# A minibinder for transcriptional regulatory protein TctD

Target, TctD: MRILIAEDDSILADALTRSLRQGGYAVDHVKTGLEADSALCAQTFDLLILDLGLPRLPGHEVLRRLRARNSHLPVLILTASDSVDARVKGLDLGADDYMAKPFALAELEARVRALTRRGAGADAARRGRRLDGHPSRPAQLRPGRTNRLYQ

Starting binder: MPSPFEEAVRELGDALREYRGSPELRRRLERGDFDDEIVRANQLLAEADPDDPEARAALERYRQLVAELEEALRR

Computed backbone of the complex, before any changes:
Amino acid sequence: MRILIAEDDSILADALTRSLRQGGYAVDHVKTGLEADSALCAQTFDLLILDLGLPRLPGHEVLRRLRARNSHLPVLILTASDSVDARVKGLDLGADDYMAKPFALAELEARVRALTRRGAGADAARRGRRLDGHPSRPAQLRPGRTNRLYQ
Amino acid sequence: MPSPFEEAVRELGDALREYRGSPELRRRLERGDFDDEIVRANQLLAEADPDDPEARAALERYRQLVAELEEALRR
């Protein structure tokens, strides 16, 4: 599992990186929205942790570009704003979860586990649902997967 | 009553006090032993009013603590 952290505060980014690496994730870190956009174009990740307040390219624009490329990459937004409008805007742009600062590391870790599990489960369910939802051929498209993945 | 930022800076300073100037500080920092305190203080930084003398003193203490942590990692 590979996580990209887009966060310009190095103190916060270092603590997040230590915490997630101890959780068994490979972690990459970038400090600007332009670097985040470049990394997302050049490499594959399993989760993006995105601070909206990035310099150069705002985090909202990073997310908008990502979704315009039809990426389904799970995105956890970090922000200093706790307003309902900021939450709605982030979710409307296609974020999967949202955390206002200040947050505890344990809370972040729990949401990361949920998002990496949800992404894997959603992919399996989508493939299974498509196979099961097609009336002519559901069994031919289930080559030995576990029963839990089709429930 | 101290602000949440002032309290967080105090708690970070208290957590680090025994290890200041010690080679043990780097080892504990690399394990993440102070990350909860670091993250809490760091995230509350933006709420500190630099025109408030008590908040300004806490900002200066925070900067001093961060400088010590960065120096410990360079060694």

All structures and outcomes here came from computational prediction and may not reflect real binding.

## The edges of the interface

The first candidate changed binder aspartate 35 to asparagine and aspartate 36 to leucine. Asp35 had packed against target Ala15 and formed a salt bridge with Arg18, while Asp36 grazed Leu105. When modeled, the pair appeared to impair binding severely. No reliable pose emerged; losing the salt bridge may have contributed.

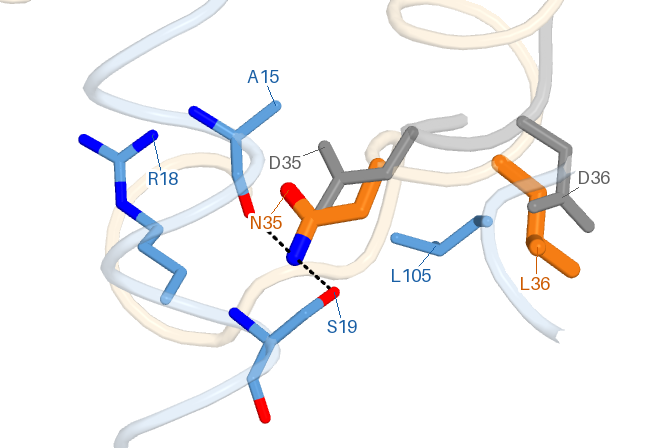
Aspartate 35 to asparagine and aspartate 36 to leucine near target Arg18 and Leu105, with old side chains gray, new ones orange and target residues blue. Only one of the repeated predictions is pictured each time, with dashes for its possible hydrogen bonds; the text counts only contacts that most of the models share.

Next came leucine 29 to aspartate, glycine 32 to glutamate and glutamate 70 to tyrosine. The original residues had brushed target Arg18, Arg18 and Gln22, and Ile11, respectively. Against the running best, the prediction was far worse. The binder had no dependable placement, which such faint contacts did not explain.

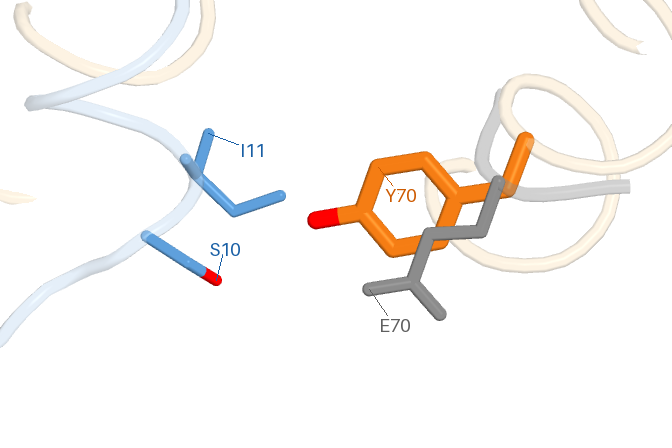
Glutamate 70 to tyrosine, overlaid on the earlier pose, near target Ser10 and Ile11.

Leucine 44 to alanine shortened a side chain resting on target Pro102. The complex was predicted to form much less readily. Its pose became uncertain, suggesting that leucine's bulk supported either that contact or the binder's fold.

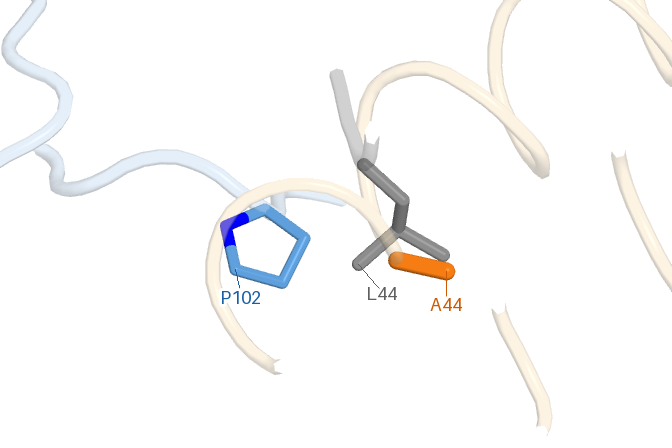
Leucine 44 to alanine beside target Pro102.

## Binder helix 3 and the target's nonpolar patch

One candidate combined valine 39 to leucine, asparagine 42 to alanine and glutamate 70 to aspartate. Val39 had packed on target Leu12 and Leu105, Asn42 had hydrogen-bonded to Asp9 and touched Ile11, and Glu70 had skimmed Ile11. Modeled binding improved, and this became the running best.

The pose shifted. Leu39 lay against target Phe103 and Leu105, Ala42 stayed on Ile11, and Asp70 formed a salt bridge with Arg18. Binder Ile38 gained target Ala15 and Arg18, and binder Ala46 reached target Asp9. Binder Asp35 lost its packing and salt bridge, and binder Arg31 its backbone hydrogen bond to target Gln22. Helix 3 may have seated better, though no mutation could be credited alone.

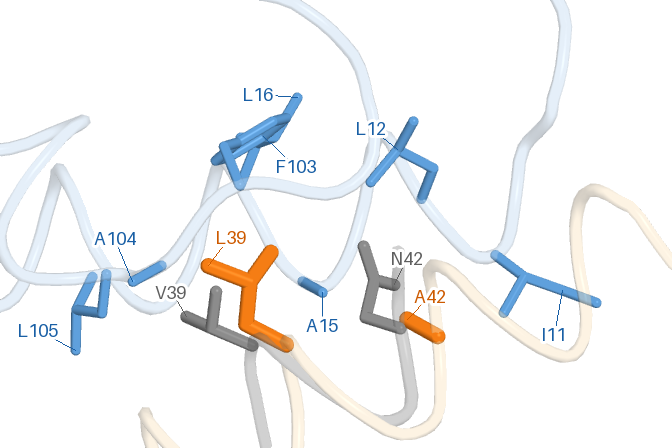
Valine 39 to leucine and asparagine 42 to alanine near target Ile11, Phe103 and Leu105, with the old binder overlaid on the new pose.

Leucine 39 to tryptophan enlarged the residue on target Phe103 and Leu105. It was predicted to do worse than the running best. Tryptophan added target Leu12, Ala15, Leu16 and a hydrogen bond to the Phe103 backbone, and binder Gln43 reached Leu12, but binder Ala46 left target Asp9. Despite the extra contacts, the large ring may have disturbed the helix's seating.

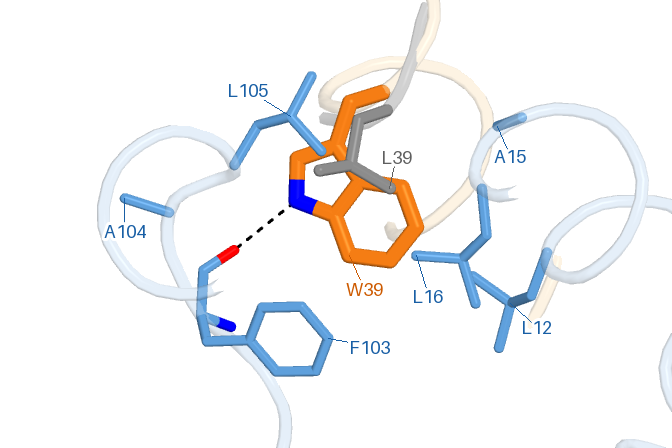
Leucine 39 to tryptophan among target Leu12, Leu16, Phe103 and Leu105.

Glutamine 43 to glutamate altered a residue that packed on target Pro102 and Phe103 and hydrogen-bonded to the Phe103 backbone. The complex was expected to form far less readily. No trustworthy pose remained, plausibly because glutamate has glutamine's shape but cannot donate a hydrogen bond and is costly to bury.

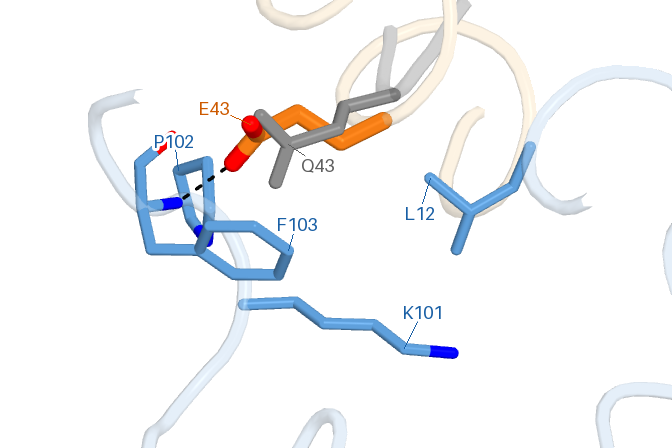
Glutamine 43 to glutamate near target Pro102 and Phe103.

Tyrosine 62 to isoleucine was modeled with aspartate 70 to glutamine. Tyr62 had leaned on target Ile11, and Asp70 had paired with Arg18. Predicted binding suffered greatly. The placement was unresolved, perhaps through loss of the ring, the charge or both.

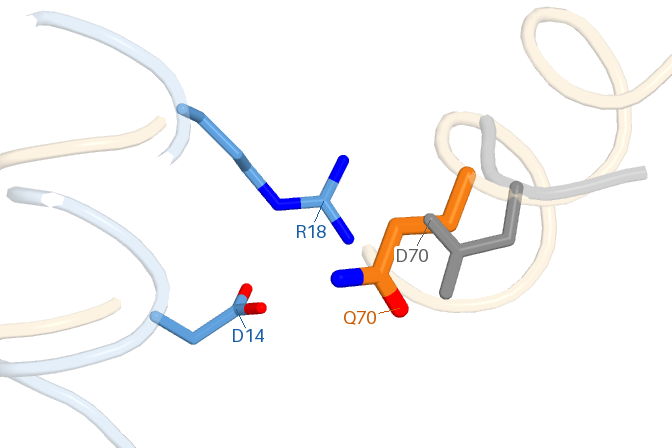
Aspartate 70 to glutamine, overlaid on the earlier pose, near target Asp14 and Arg18.

Glutamine 43 to methionine came with leucine 45 to proline. Gln43 had held the target's Phe103 backbone, while Leu45 had no lasting target contact. The candidate was computed to be far worse, with no settled pose. Methionine cannot replace the amide's hydrogen bond, and proline probably disrupted helix 3.

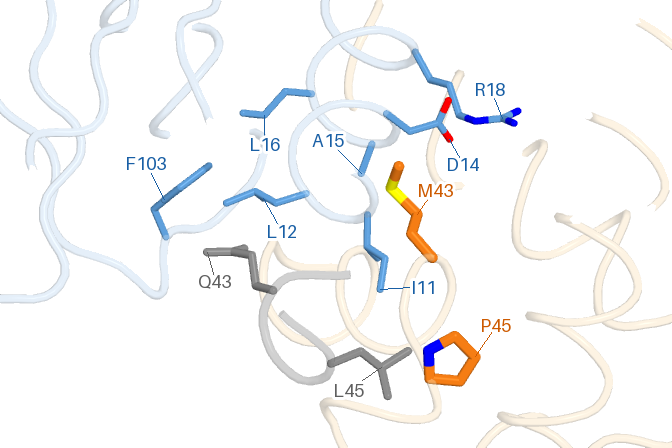
Glutamine 43 to methionine and leucine 45 to proline, overlaid on the earlier pose, near target Ile11, Leu12 and Phe103.

## The rim around target Arg18 and Gln22

Proline 23 to aspartate accompanied aspartate 35 to leucine. Pro23 had made no persistent target contact, and Asp35 now only grazed target Arg18, Ser19, Gln22 and Leu105. The complex was predicted to form more readily, and both mutations were kept. Leu35 packed against all four, while Asp23 stayed clear. With the salt bridge already gone, nonpolar packing likely suited position 35, although that mutation was not tested alone.

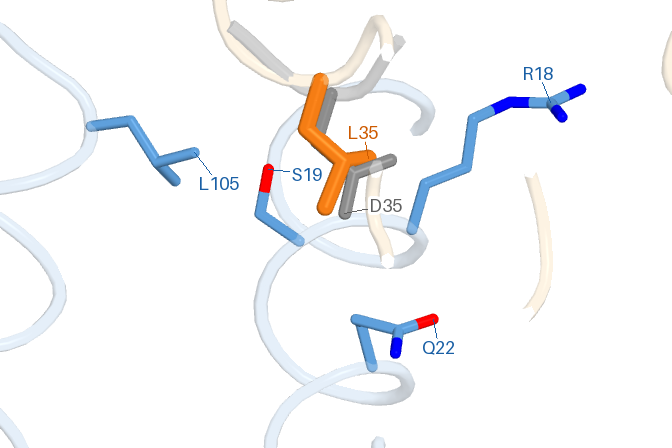
Aspartate 35 to leucine among target Arg18, Ser19, Gln22 and Leu105.

Another candidate carried isoleucine 38 to tryptophan and glutamine 43 to leucine. Ile38 had sat on target Ala15, and Gln43 on Pro102 and Phe103. In the model, binding appeared weaker. Trp38 packed on target Arg18 instead, Leu43 added Leu12 and Lys101, and binder Glu47 formed a salt bridge with Lys101. These gains may not have repaid losing the Ala15 contact and the backbone hydrogen bond.

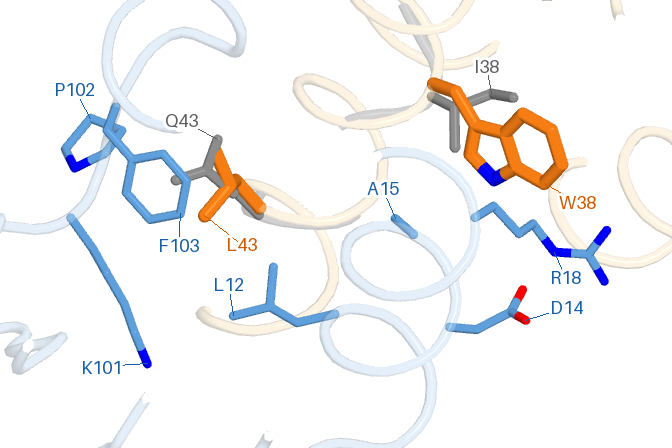
Glutamine 43 to leucine and isoleucine 38 to tryptophan near target Ala15, Arg18 and Phe103.

Aspartate 36 to valine and leucine 59 to asparagine replaced residues touching target Leu105 and Ile11, respectively. The prediction fell far below the running best. No clear pose was found; valine favors helices poorly, and asparagine may have spoiled nonpolar packing.

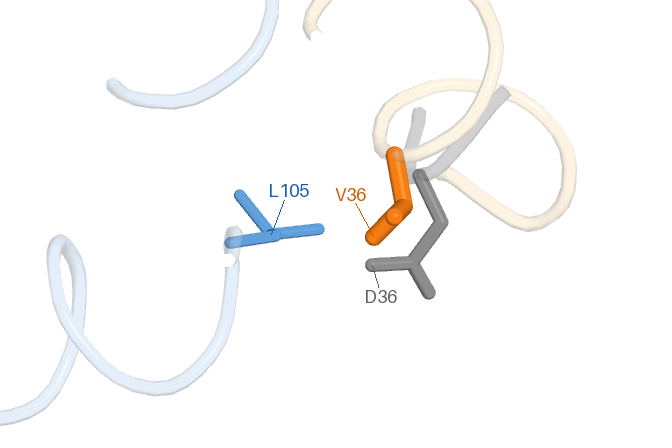
Aspartate 36 to valine, overlaid on the earlier pose, beside target Leu105.

Glutamate 30 to lysine was paired with leucine 45 to glutamine. Glu30 had made a backbone hydrogen bond with target Gln22, and Leu45 still had no regular target partner. The complex was expected to form much less readily, and its pose was unreliable. A backbone bond could survive substitution, so the reversed charge or weakened binder packing seemed likelier causes.

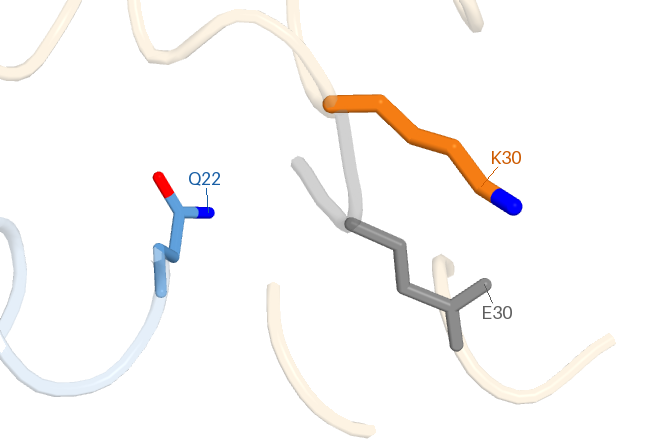
Glutamate 30 to lysine beside target Gln22.

Isoleucine 38 to tyrosine was modeled with glutamate 47 to serine. Ile38 had rested on target Ala15, and Glu47 had brushed Ala80 and Lys101. Binding appeared greatly impaired in the prediction. Tyr38 kept Ala15, packed on target Arg18 and hydrogen-bonded to Asp14 and Arg18, while Ser47 lost touch. These contacts did not account for so large a drop.

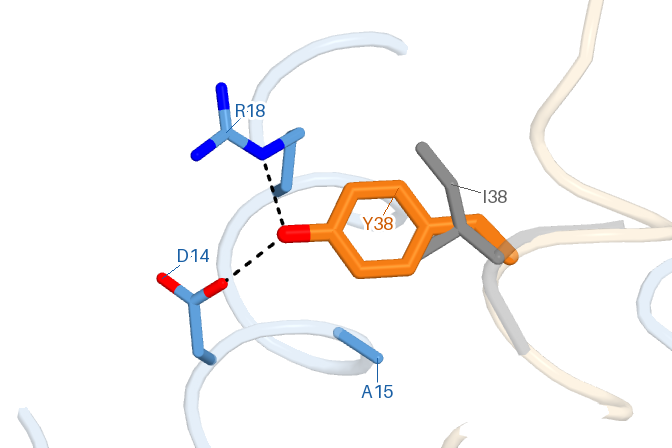
Isoleucine 38 to tyrosine near target Asp14, Ala15 and Arg18.

## The scaffold behind the interface

Alanine 55 to threonine changed a helix 4 residue without steady target contact. It was computed to be far worse than the running best. The pose was indeterminate, possibly because the branched side chain strained the binder's fold.

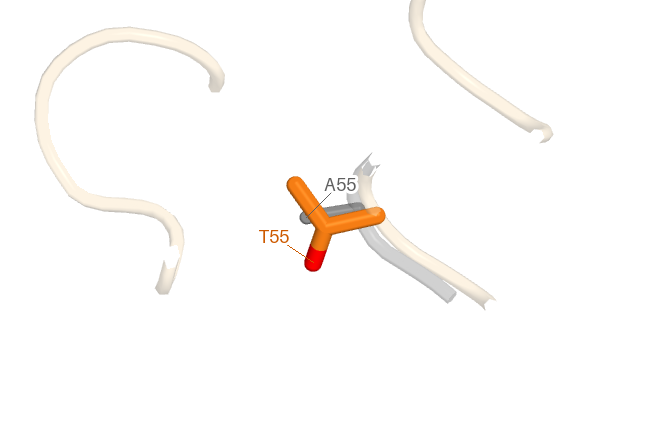
Alanine 55 to threonine, overlaid on the earlier pose, with no target residue close enough to draw.

Phenylalanine 5 to leucine, in helix 1, also lay away from the target. The complex was predicted to form more readily, and the mutation was retained. Leu5 made no contact itself, but binder Leu45 reached target Ile11 and binder Glu47 paired with target Lys101. Repacking within the binder may have adjusted helix 3.

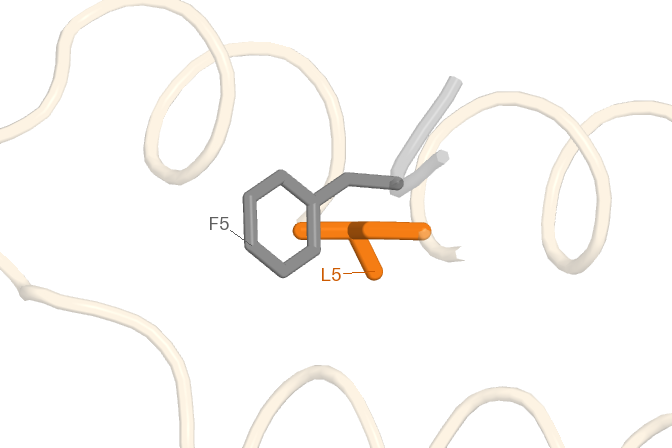
Phenylalanine 5 to leucine, with no target residue close enough to draw.

Leucine 69 to isoleucine and arginine 75 to glutamine involved two more residues lacking stable target contacts. Modeled binding was enhanced, giving a new running best. Ile69 only skimmed target Arg18 and Gln75 stayed clear, leaving the gain unexplained.

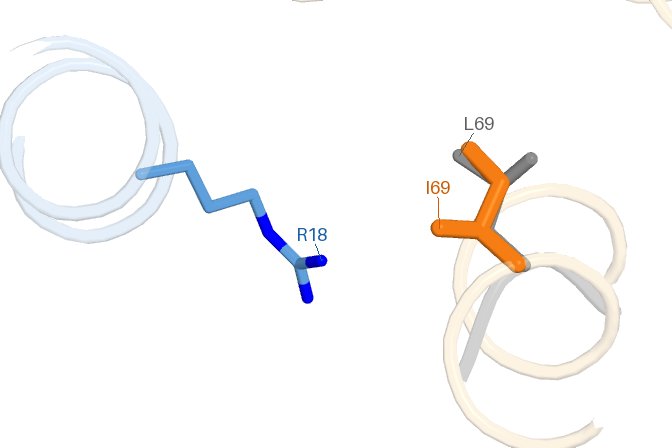
Leucine 69 to isoleucine near target Arg18.

## Contacts with target Leu105 and Ile11

One candidate joined aspartate 36 to glutamate, isoleucine 38 to leucine and leucine 39 to glutamate. The old residues had packed on target Leu105, Ala15, and Phe103 and Leu105, respectively. The predicted result was far worse, without a credible pose. A charge at position 39, facing nonpolar side chains, was a likely contributor.

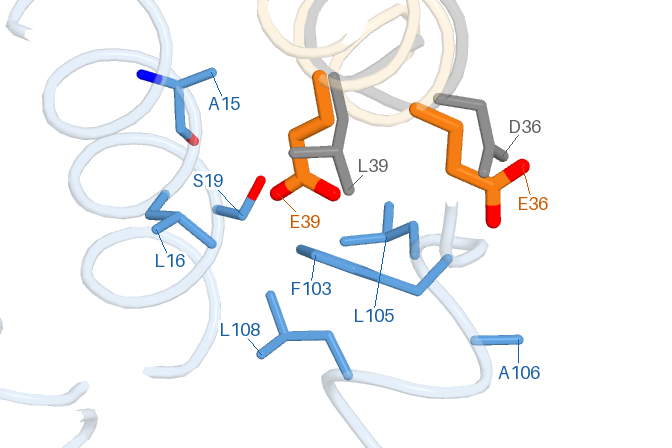
Leucine 39 to glutamate and aspartate 36 to glutamate, overlaid on the earlier pose, near target Phe103 and Leu105.

Leucine 39 to phenylalanine, leucine 45 to asparagine and aspartate 70 to tryptophan replaced the partners of target Phe103 and Leu105, of Ile11, and of Arg18, respectively. The complex was expected to form far less readily. No firm pose emerged, and crowding, lost packing or the missing salt bridge could each have mattered.

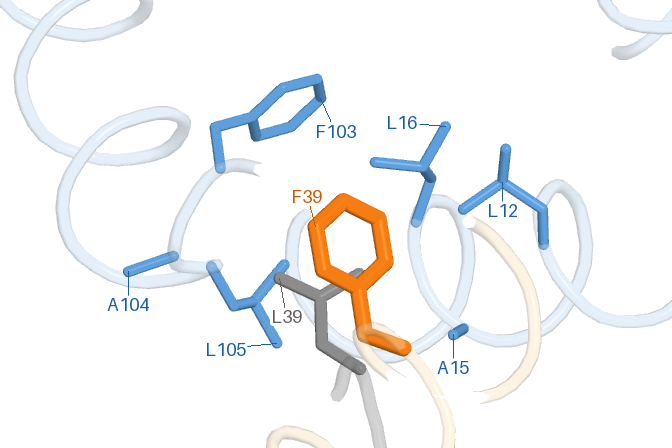
Leucine 39 to phenylalanine among target Leu12, Phe103 and Leu105.

Arginine 31 to tyrosine was modeled with tyrosine 62 to valine. Arg31 had grazed target Gln22, and Tyr62 had packed on Ile11. Predicted binding was sharply impaired. Tyr31 made no lasting contact, Val62 kept Ile11, and binder Ala42 gained target Leu12, but binder Leu45 and Glu47 lost their target partners. The smaller residue at 62 may have supported helix 3 less well.

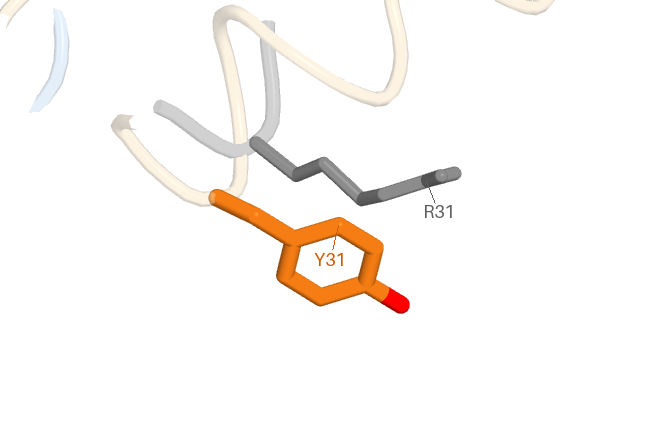
Arginine 31 to tyrosine, with the old binder overlaid on the new pose and no target residue close enough to draw.

## The whole interface

The best design was the candidate that added Ile69 and Gln75 to the earlier Leu5, Asp23, Leu35, Leu39, Ala42 and Asp70. It was predicted to be far better than the start, with a confidently modeled interface.

Final binder: MPSPLEEAVRELGDALREYRGSDELRRRLERGDFLDEILRAAQLLAEADPDDPEARAALERYRQLVAEIDEALRQ

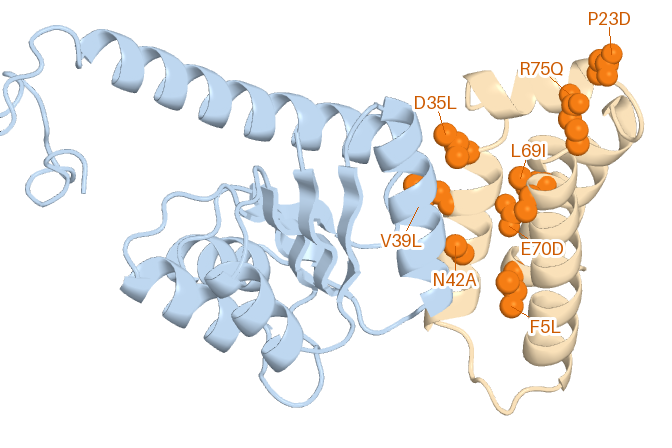
The final complex, with the target pale blue, the binder pale orange and side chains differing from the start as orange spheres.

The predictions favored modest nonpolar side chains along binder helix 3: Leu35 against target Arg18, Ser19 and Gln22, Ile38 on Ala15, and Leu39 on Phe103 and Leu105. Binder Ala42, Leu45, Leu59 and Tyr62 gathered around target Ile11. Among polar residues, they favored Gln43 for the target's Phe103 backbone, and acidic Glu47 and Asp70 opposite target Lys101 and Arg18. Binder Glu30, Asp36 and Ala46 completed the interface at target Gln22, Leu105 and Asp9.

They disfavored replacing Gln43, shrinking Leu44 or putting threonine at 55. Candidates with aromatic rings at 38 or 39, a charge at 39, polar residues or proline at 45, or smaller residues at 62 also fared worse, though most carried other mutations too. Extra contacts alone did not ensure better predicted binding.